Biochemist: The target is an SHSP domain-containing protein from a Bacteroidota bacterium.

Target sequence: MQTETVEKKTMQSIVPAVNILETPVSYIVSLDIPGAAKESIKANIENNTLIVAATIAENLETANIEGRYYREFSLGGDIDVQTVDAQYNLGVLTVTLNKKLQYLPKQIQIK

Starting minibinder: MLFERAYEQVERYYRENGELPYGDQKVDAAKEVARELGVDASNPSQKAVNTVELAIGIYRSRLAR

Predicted complex (target, then binder):
């Protein structure tokens, strides 16, 4: 008797590795999401939470398992959520979280 | 609020241990955050663990300056 041929491929959630750097003006959050289909990558901020999701491209053979990347992070109150930028290159999603103006280094004018 | 509690836990862990939490220690830090917030700490949310990891990264970056 044939066992379960109707089992569809299950989306596995993968927690991407992350690296974080702080600069004087921003936080740079880099997430390793190799094999993600670029058009599937979503990076959104909702209720001061960064949400990153992506799906693995079907033409990548990952042991007959379709997968997706998912992480969500609560952000500090110093983030300007209106200016967030994200770029995907060579399997790395780089999210730039700019600091609010009041948290930036002040330039002291010389008179 | 969750970020600020996570950052405080990471800072405390570093002061007590001389190193940043890693591996299961990140989950332990998230449990402490849950206790501080008055929610069930026995199984902290993935959001809490992720936020601890974000706080670790920021703290590490600040230590390197």
């Amino acid at each position: 008797m044939q066992t379960e041929t109707v089992e569809k491929k299950t989306m596995q959630s993968i927690v991407p590795a992350v690296n974080i750097l702080e600069t004087p003006v921003s936080y740079i959050v880099s997430l390793d999401i190799p094999g993600a289909a670029k058009e599937s990558i979503k990076a959104n901020i909702e209720n001061n939470t960064l949400i990153v999701a992506a799906t693995i491209a079907e033409n990548l053979e990952t042991a007959n398992i379709e997968g997706r990347y998912y992480r969500e992070f609560s952000l500090g109150g110093d983030i300007d959520v209106q200016t967030v930028d994200a770029q995907y290159n060579l399997g790395v999603l780089t999210v730039t979280l700019n600091k609010k103006l009041q948290y930036l280094p002040k330039q002291i004018q010389i008179k | 609020m969750l970020f600020e509690r996570a950052y405080e836990q990471v800072e405390r862990y570093y002061r007590e241990n001389g190193e940043l939490p890693y591996g299961d220690q990140k989950v332990d830090a998230a449990k402490e955050v849950a206790r501080e917030l008055g929610v069930d700490a026995s199984n902290p949310s993935q959001k809490a663990v992720n936020t601890v990891e974000l706080a670790i990264g920021i703290y590490r970056s600040r230590l390197a300056r």

Structural biologist: Every structure here, and every rise or fall in binding, is a computed prediction that no measurement has confirmed.

Biochemist: The first trial is S61Y+R62Y, in the binder's third helix. What happens?

Structural biologist: The pair is predicted to impair binding severely. Binder S61 lies against target L21 and E22, hydrogen-bonding to the E22 backbone, while binder R62 forms a salt bridge with E22 and a hydrogen bond to target Y27. The variant has no reliable placement, so its contacts are unknown, but tyrosines add bulk and cannot supply that positive charge.

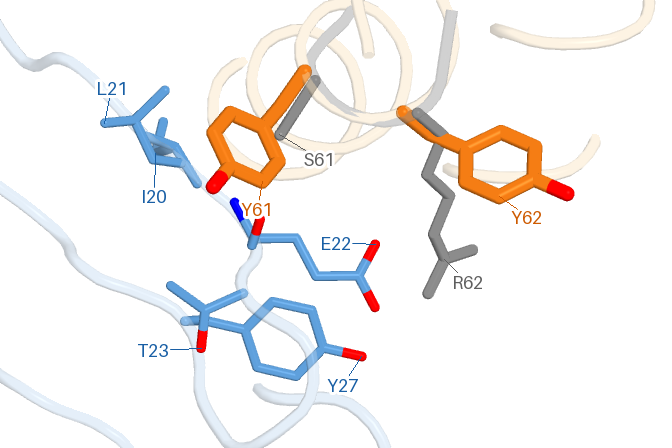
S61Y+R62Y overlaid on the earlier pose near target L21, E22 and Y27, with old side chains gray, new ones orange and target residues blue. Only one of the repeated predictions is pictured each time, with dashes for its possible hydrogen bonds; only those that persist from model to model count as bonds in the text.

Biochemist: The starting sequence is still the working design, then. What about F3Y+R62K?

Structural biologist: This is predicted to diminish binding. In the first helix, Y3 covers target S74, L75 and G76 just as F3 does. K62 keeps the salt bridge to target E22 but loses arginine's close fit against it and the hydrogen bond to Y27. That suggests charge alone is not enough, though the new hydroxyl at position 3 could also contribute.

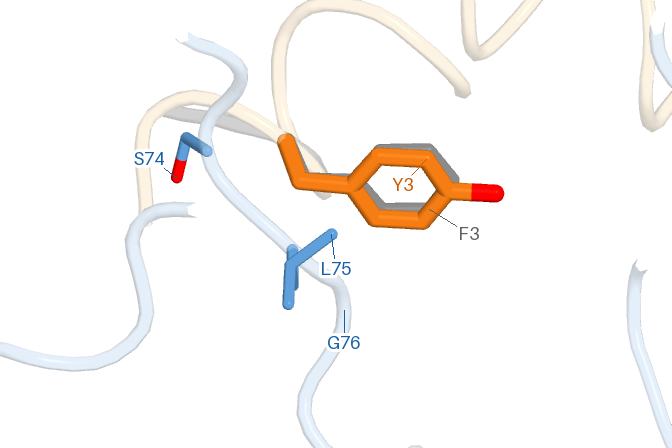
F3Y beside target S74, L75 and G76.

Biochemist: And N50Q, in the third helix?

Structural biologist: It is predicted to impair binding sharply. Binder N50 sits against a target strand, touching R71 and F73 and hydrogen-bonding to R71 and the E72 backbone. Glutamine carries the same amide one carbon farther out, and the complex becomes uncertain. I infer there is little room for extra length.

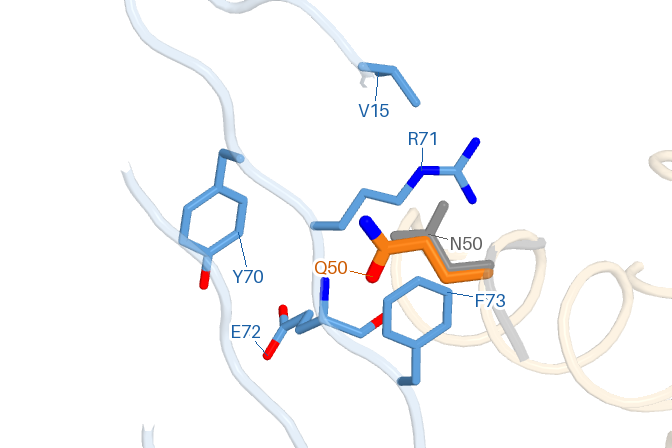
N50Q overlaid on the earlier pose near target R71, E72 and F73.

Biochemist: How does L2K+S61D fare?

Structural biologist: Together they are predicted to diminish binding greatly, leaving no dependable bound structure. Binder L2 ordinarily rests on target S74, and lysine puts a charge there. Aspartate at 61 would be close to target E22, so repulsion is plausible, but the two effects cannot be separated.

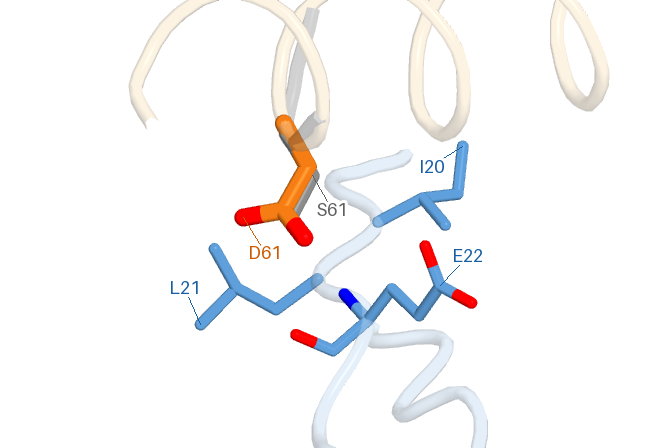
S61D overlaid on the earlier pose near target I20, L21 and E22.

Biochemist: What comes of G57Q+I58R, in the third helix?

Structural biologist: That combination is predicted to impair binding heavily. Binder G57 just grazes target I20, and I58 leans on the ring of target Y27. How the variant would sit is unresolved. Long polar side chains may crowd this largely nonpolar patch or be costly to bury there.

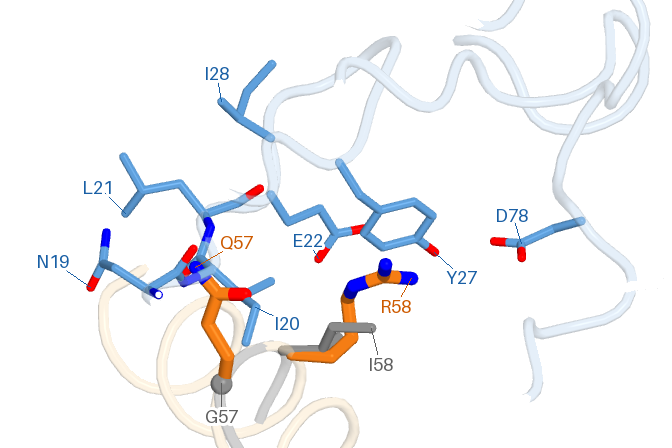
G57Q+I58R overlaid on the earlier pose near target I20 and Y27.

Biochemist: Next is A29L, in the second helix.

Structural biologist: The change is predicted to diminish binding drastically. Binder A29 has no consistent contact with the target, and the variant cannot be placed with confidence, so the contacts offer no explanation. Leucine might disturb how the binder's own helices fit together, but that is a guess.

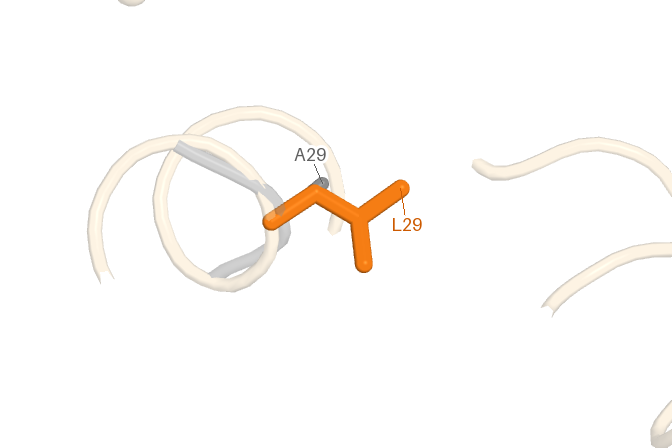
A29L overlaid on the earlier pose, with no target residue near enough to draw.

Biochemist: What does L54W do?

Structural biologist: Tryptophan is predicted to impair binding by a wide margin. From the middle of the third helix, binder L54 nestles against target I20 and F73. The replacement is also hydrophobic, yet gives no trustworthy complex. Its rigid double ring is probably too large for the space leucine fills.

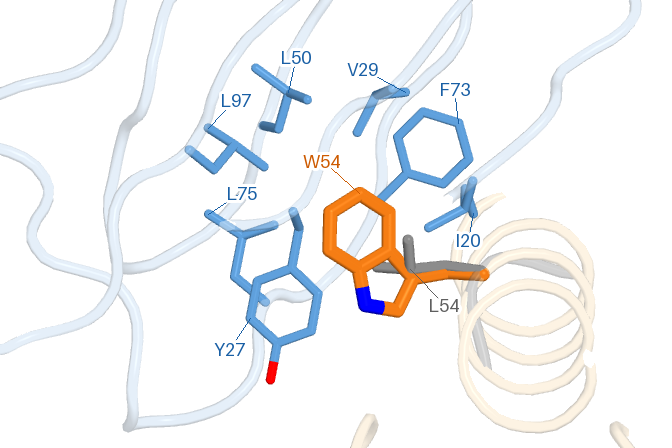
L54W among target I20, V29, F73 and L75.

Biochemist: And F3H, in the first helix?

Structural biologist: It is predicted to diminish binding steeply. Binder F3 lies across target S74, L75 and G76, where a strand runs into a loop. With histidine the binding arrangement is uncertain, whereas tyrosine preserves those contacts. The spot seems to prefer a six-membered ring to a smaller, more polar one.

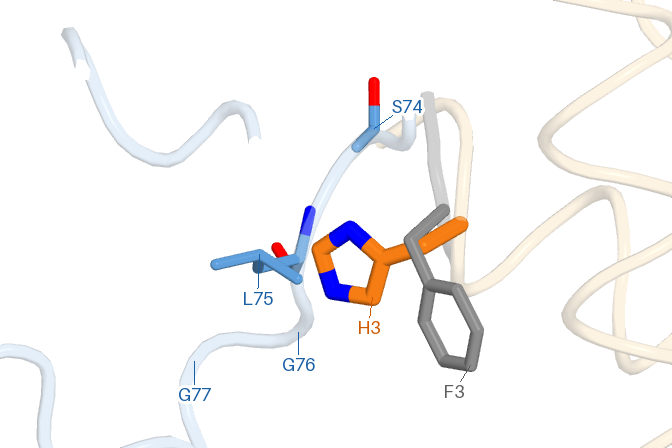
F3H beside target S74, L75, G76 and G77.

Biochemist: Now the neighbors E53L+L54S.

Structural biologist: These are predicted to impair binding severely. Binder E53 touches target V18 and forms a salt bridge with R71, which leucine cannot do. Serine at 54 gives up most of the nonpolar surface facing target I20 and F73. No convincing complex emerges, and either loss could be responsible.

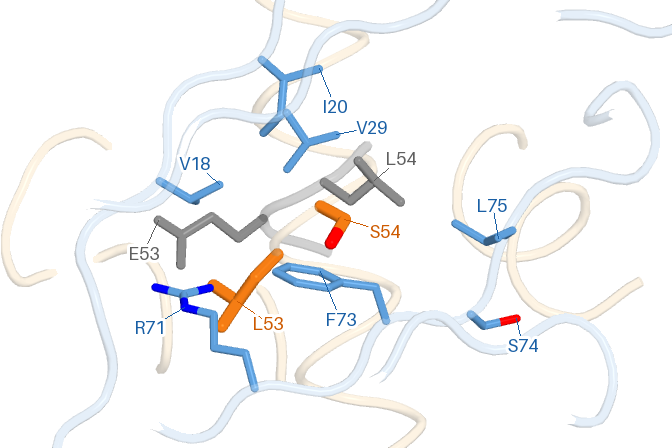
E53L+L54S overlaid on the earlier pose near target V18, I20, R71 and F73.

Biochemist: What is the result for L2A+R62Q?

Structural biologist: The pair is predicted to diminish binding. A2 only brushes target S74, and binder K47 loses its contact with that serine too. Q62 still touches target E22 and hydrogen-bonds to it, but the salt bridge and the bond to Y27 are gone. Both ends of the binder give something up, so neither replacement takes sole blame.

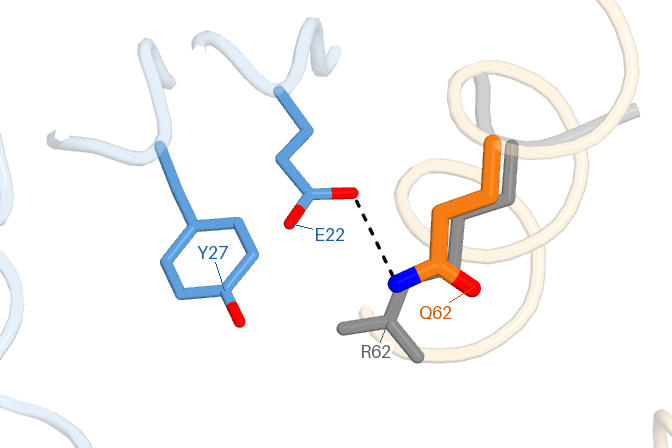
R62Q beside target E22 and Y27.

Biochemist: And L2A+E53S?

Structural biologist: This version is predicted to impair binding greatly, and its position on the target is unclear. Alanine again trims the side chain facing target S74, while serine cannot form the salt bridge to R71. Since L2A+R62Q fares less poorly, I suspect the lost glutamate, although E53S is not isolated.

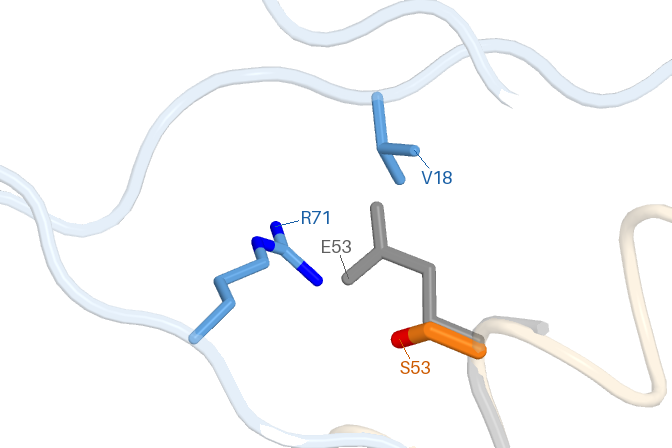
E53S overlaid on the earlier pose near target V18 and R71.

Biochemist: How about F3Y+N50F?

Structural biologist: They are predicted to diminish binding sharply, with no reliable complex to inspect. Tyrosine at 3 can keep its contacts, as F3Y+R62K shows, so position 50 is the likelier cause. Phenylalanine there adds bulk and cannot make asparagine's hydrogen bonds to target R71 and the E72 backbone.

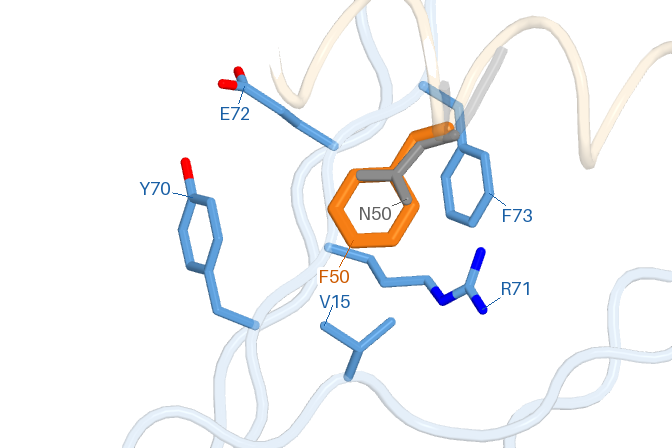
N50F overlaid on the earlier pose near target R71, E72 and F73.

Biochemist: What follows from E53V+L54V?

Structural biologist: The double replacement is predicted to impair binding heavily, and the fit is unresolved. V53 has no charge to pair with target R71, and V54 may fall short of I20 and F73. Valine also suits helices less well than either original residue, so the binder itself may suffer.

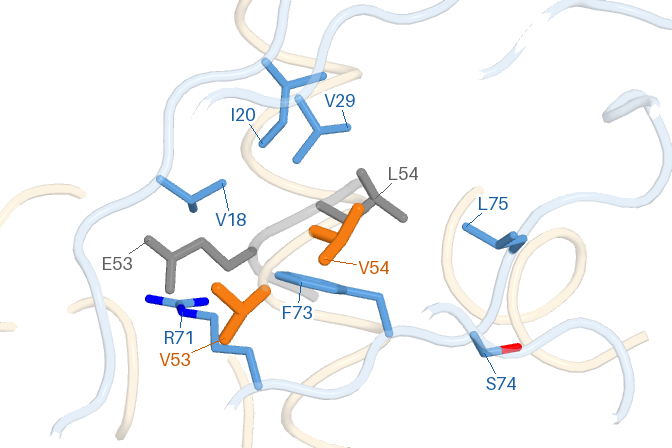
E53V+L54V overlaid on the earlier pose near target V18, I20, R71 and F73.

Biochemist: What about S61Y by itself?

Structural biologist: Even alone, it is predicted to diminish binding drastically. Serine fits closely against target L21 and E22 and bonds to the E22 backbone, while tyrosine yields no credible arrangement, probably for lack of room. This replacement could therefore account for the first trial without any help from R62Y.

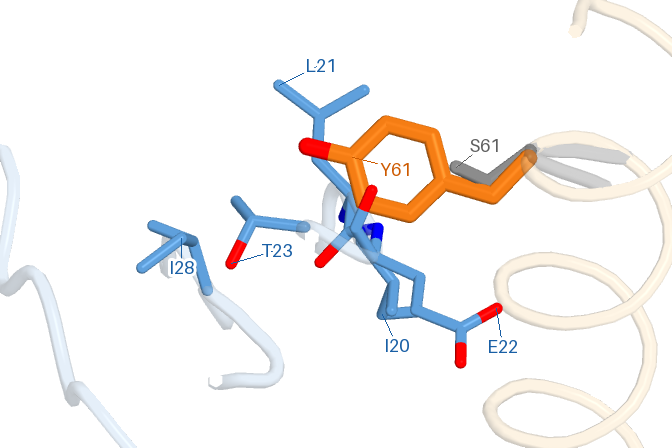
S61Y overlaid on the earlier pose near target I20, L21, E22 and T23.

Biochemist: Next comes K47Y+S61H, at opposite ends of the third helix.

Structural biologist: These are predicted to impair binding severely. Binder K47 stretches along target T49, E72 and S74 and hydrogen-bonds to T49. Tyrosine lacks its flexibility and charge, and histidine puts another ring into the apparently tight space by target L21 and E22. With the complex uncertain, either could be the cause.

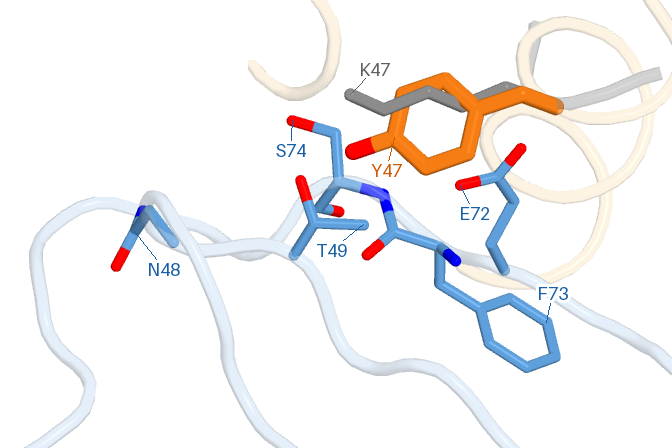
K47Y overlaid on the earlier pose near target T49, E72 and S74.

Biochemist: And K47H alone?

Structural biologist: Histidine is predicted to diminish binding greatly, again leaving the binder without a dependable placement. It is shorter than lysine and mostly neutral. The stretch across target T49, E72 and S74 seems to need a long, flexible side chain, perhaps with a positive charge to complement E72.

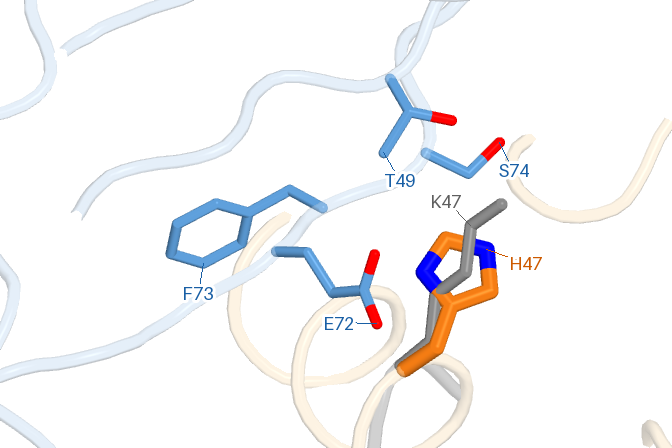
K47H overlaid on the earlier pose near target T49, E72 and S74.

Biochemist: What happens with K47R+N50S?

Structural biologist: This pair is predicted to boost binding, and it becomes the working design. R47 lies against target E72 and hydrogen-bonds to S74, giving up T49. S50 keeps the hydrogen bond to R71 and the contact with F73. It loses the bond to the E72 backbone, but binder Q46 now makes one. Binder F3 also fits less closely against S74, and E53 leaves V18. The smaller serine may let the helix settle better, though this trial cannot divide the credit.

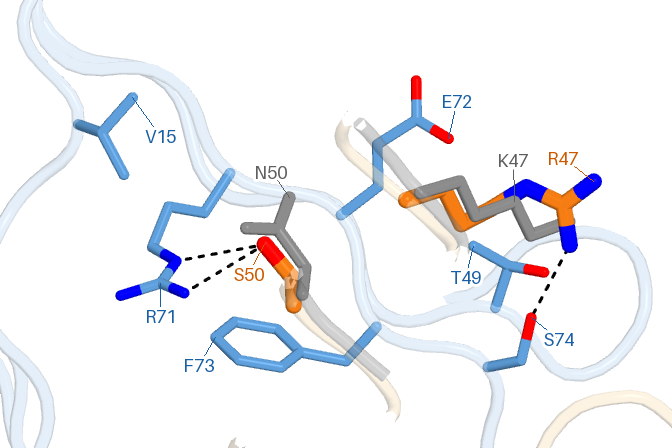
K47R+N50S beside target T49, R71, E72, F73 and S74.

Biochemist: From that working design, what does S50F do?

Structural biologist: It is predicted to impair binding sharply, so serine stays. Phenylalanine removes the hydroxyl that bonds to target R71, and no reliable complex results. Alongside N50Q, this suggests the space by R71 and F73 suits only a short polar side chain.

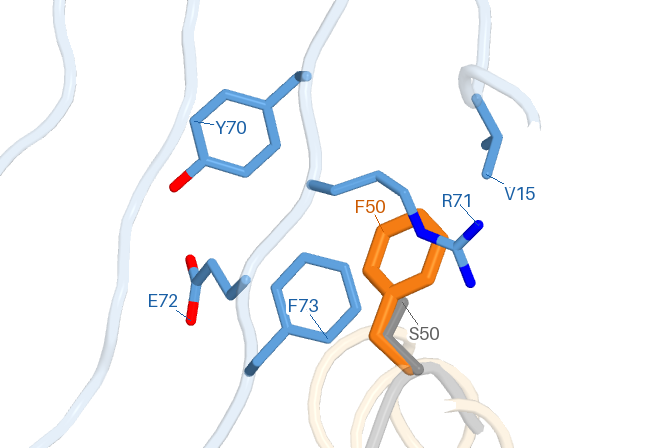
S50F overlaid on the earlier pose near target R71, E72 and F73.

Biochemist: And R47K, with S50 retained?

Structural biologist: Restoring lysine is predicted to improve binding, and it is carried forward. K47 trades arginine's hydrogen bond to target S74 for one to T49, and again lies along T49, E72 and S74. Its slimmer tip appears to fit better. The earlier gain therefore traces to N50S.

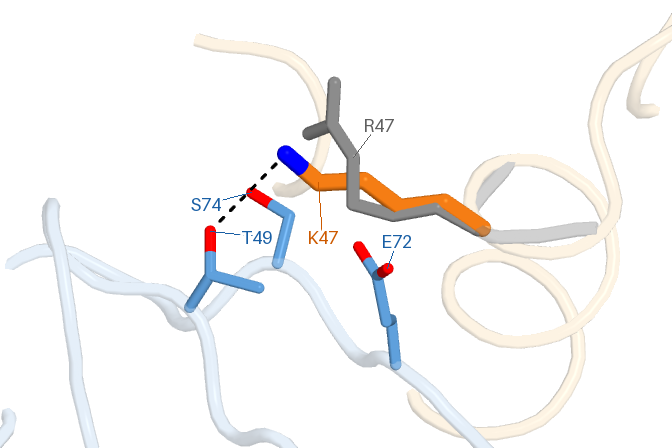
R47K beside target T49, E72 and S74.

Biochemist: Which design is best overall?

Structural biologist: This one, which differs from the start only by N50S and is predicted to bind far better, with a confidently modelled interface.

Final sequence: MLFERAYEQVERYYRENGELPYGDQKVDAAKEVARELGVDASNPSQKAVSTVELAIGIYRSRLAR

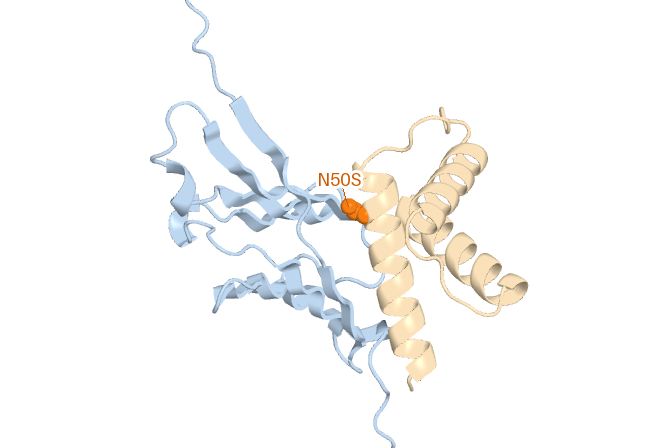
The final complex, with the target pale blue, the binder pale orange and the changed side chain, S50, as orange spheres.

Biochemist: So what does this target want from a binder?

Structural biologist: The predictions favor a helix lying close against the target's strands. Binder position 50 does best with a small polar serine by target R71 and F73, and 47 with a flexible lysine reaching T49, E72 and S74. Leucine at 54 suits target I20 and F73, and serine at 61 fits by L21 and the E22 backbone. From the first helix, F3 covers target S74 through G76.

With less direct evidence, they favor keeping binder E53 paired with target R71, R62 with E22 and Y27, I58 against Y27, and L2 against S74. Binder T51 bonds to the S74 backbone but is never varied. The predictions argue against larger side chains at 50, 54 and 61, rings at 47, histidine at 3, losing either salt bridge, and leucine at 29, even though that position lies away from the interface.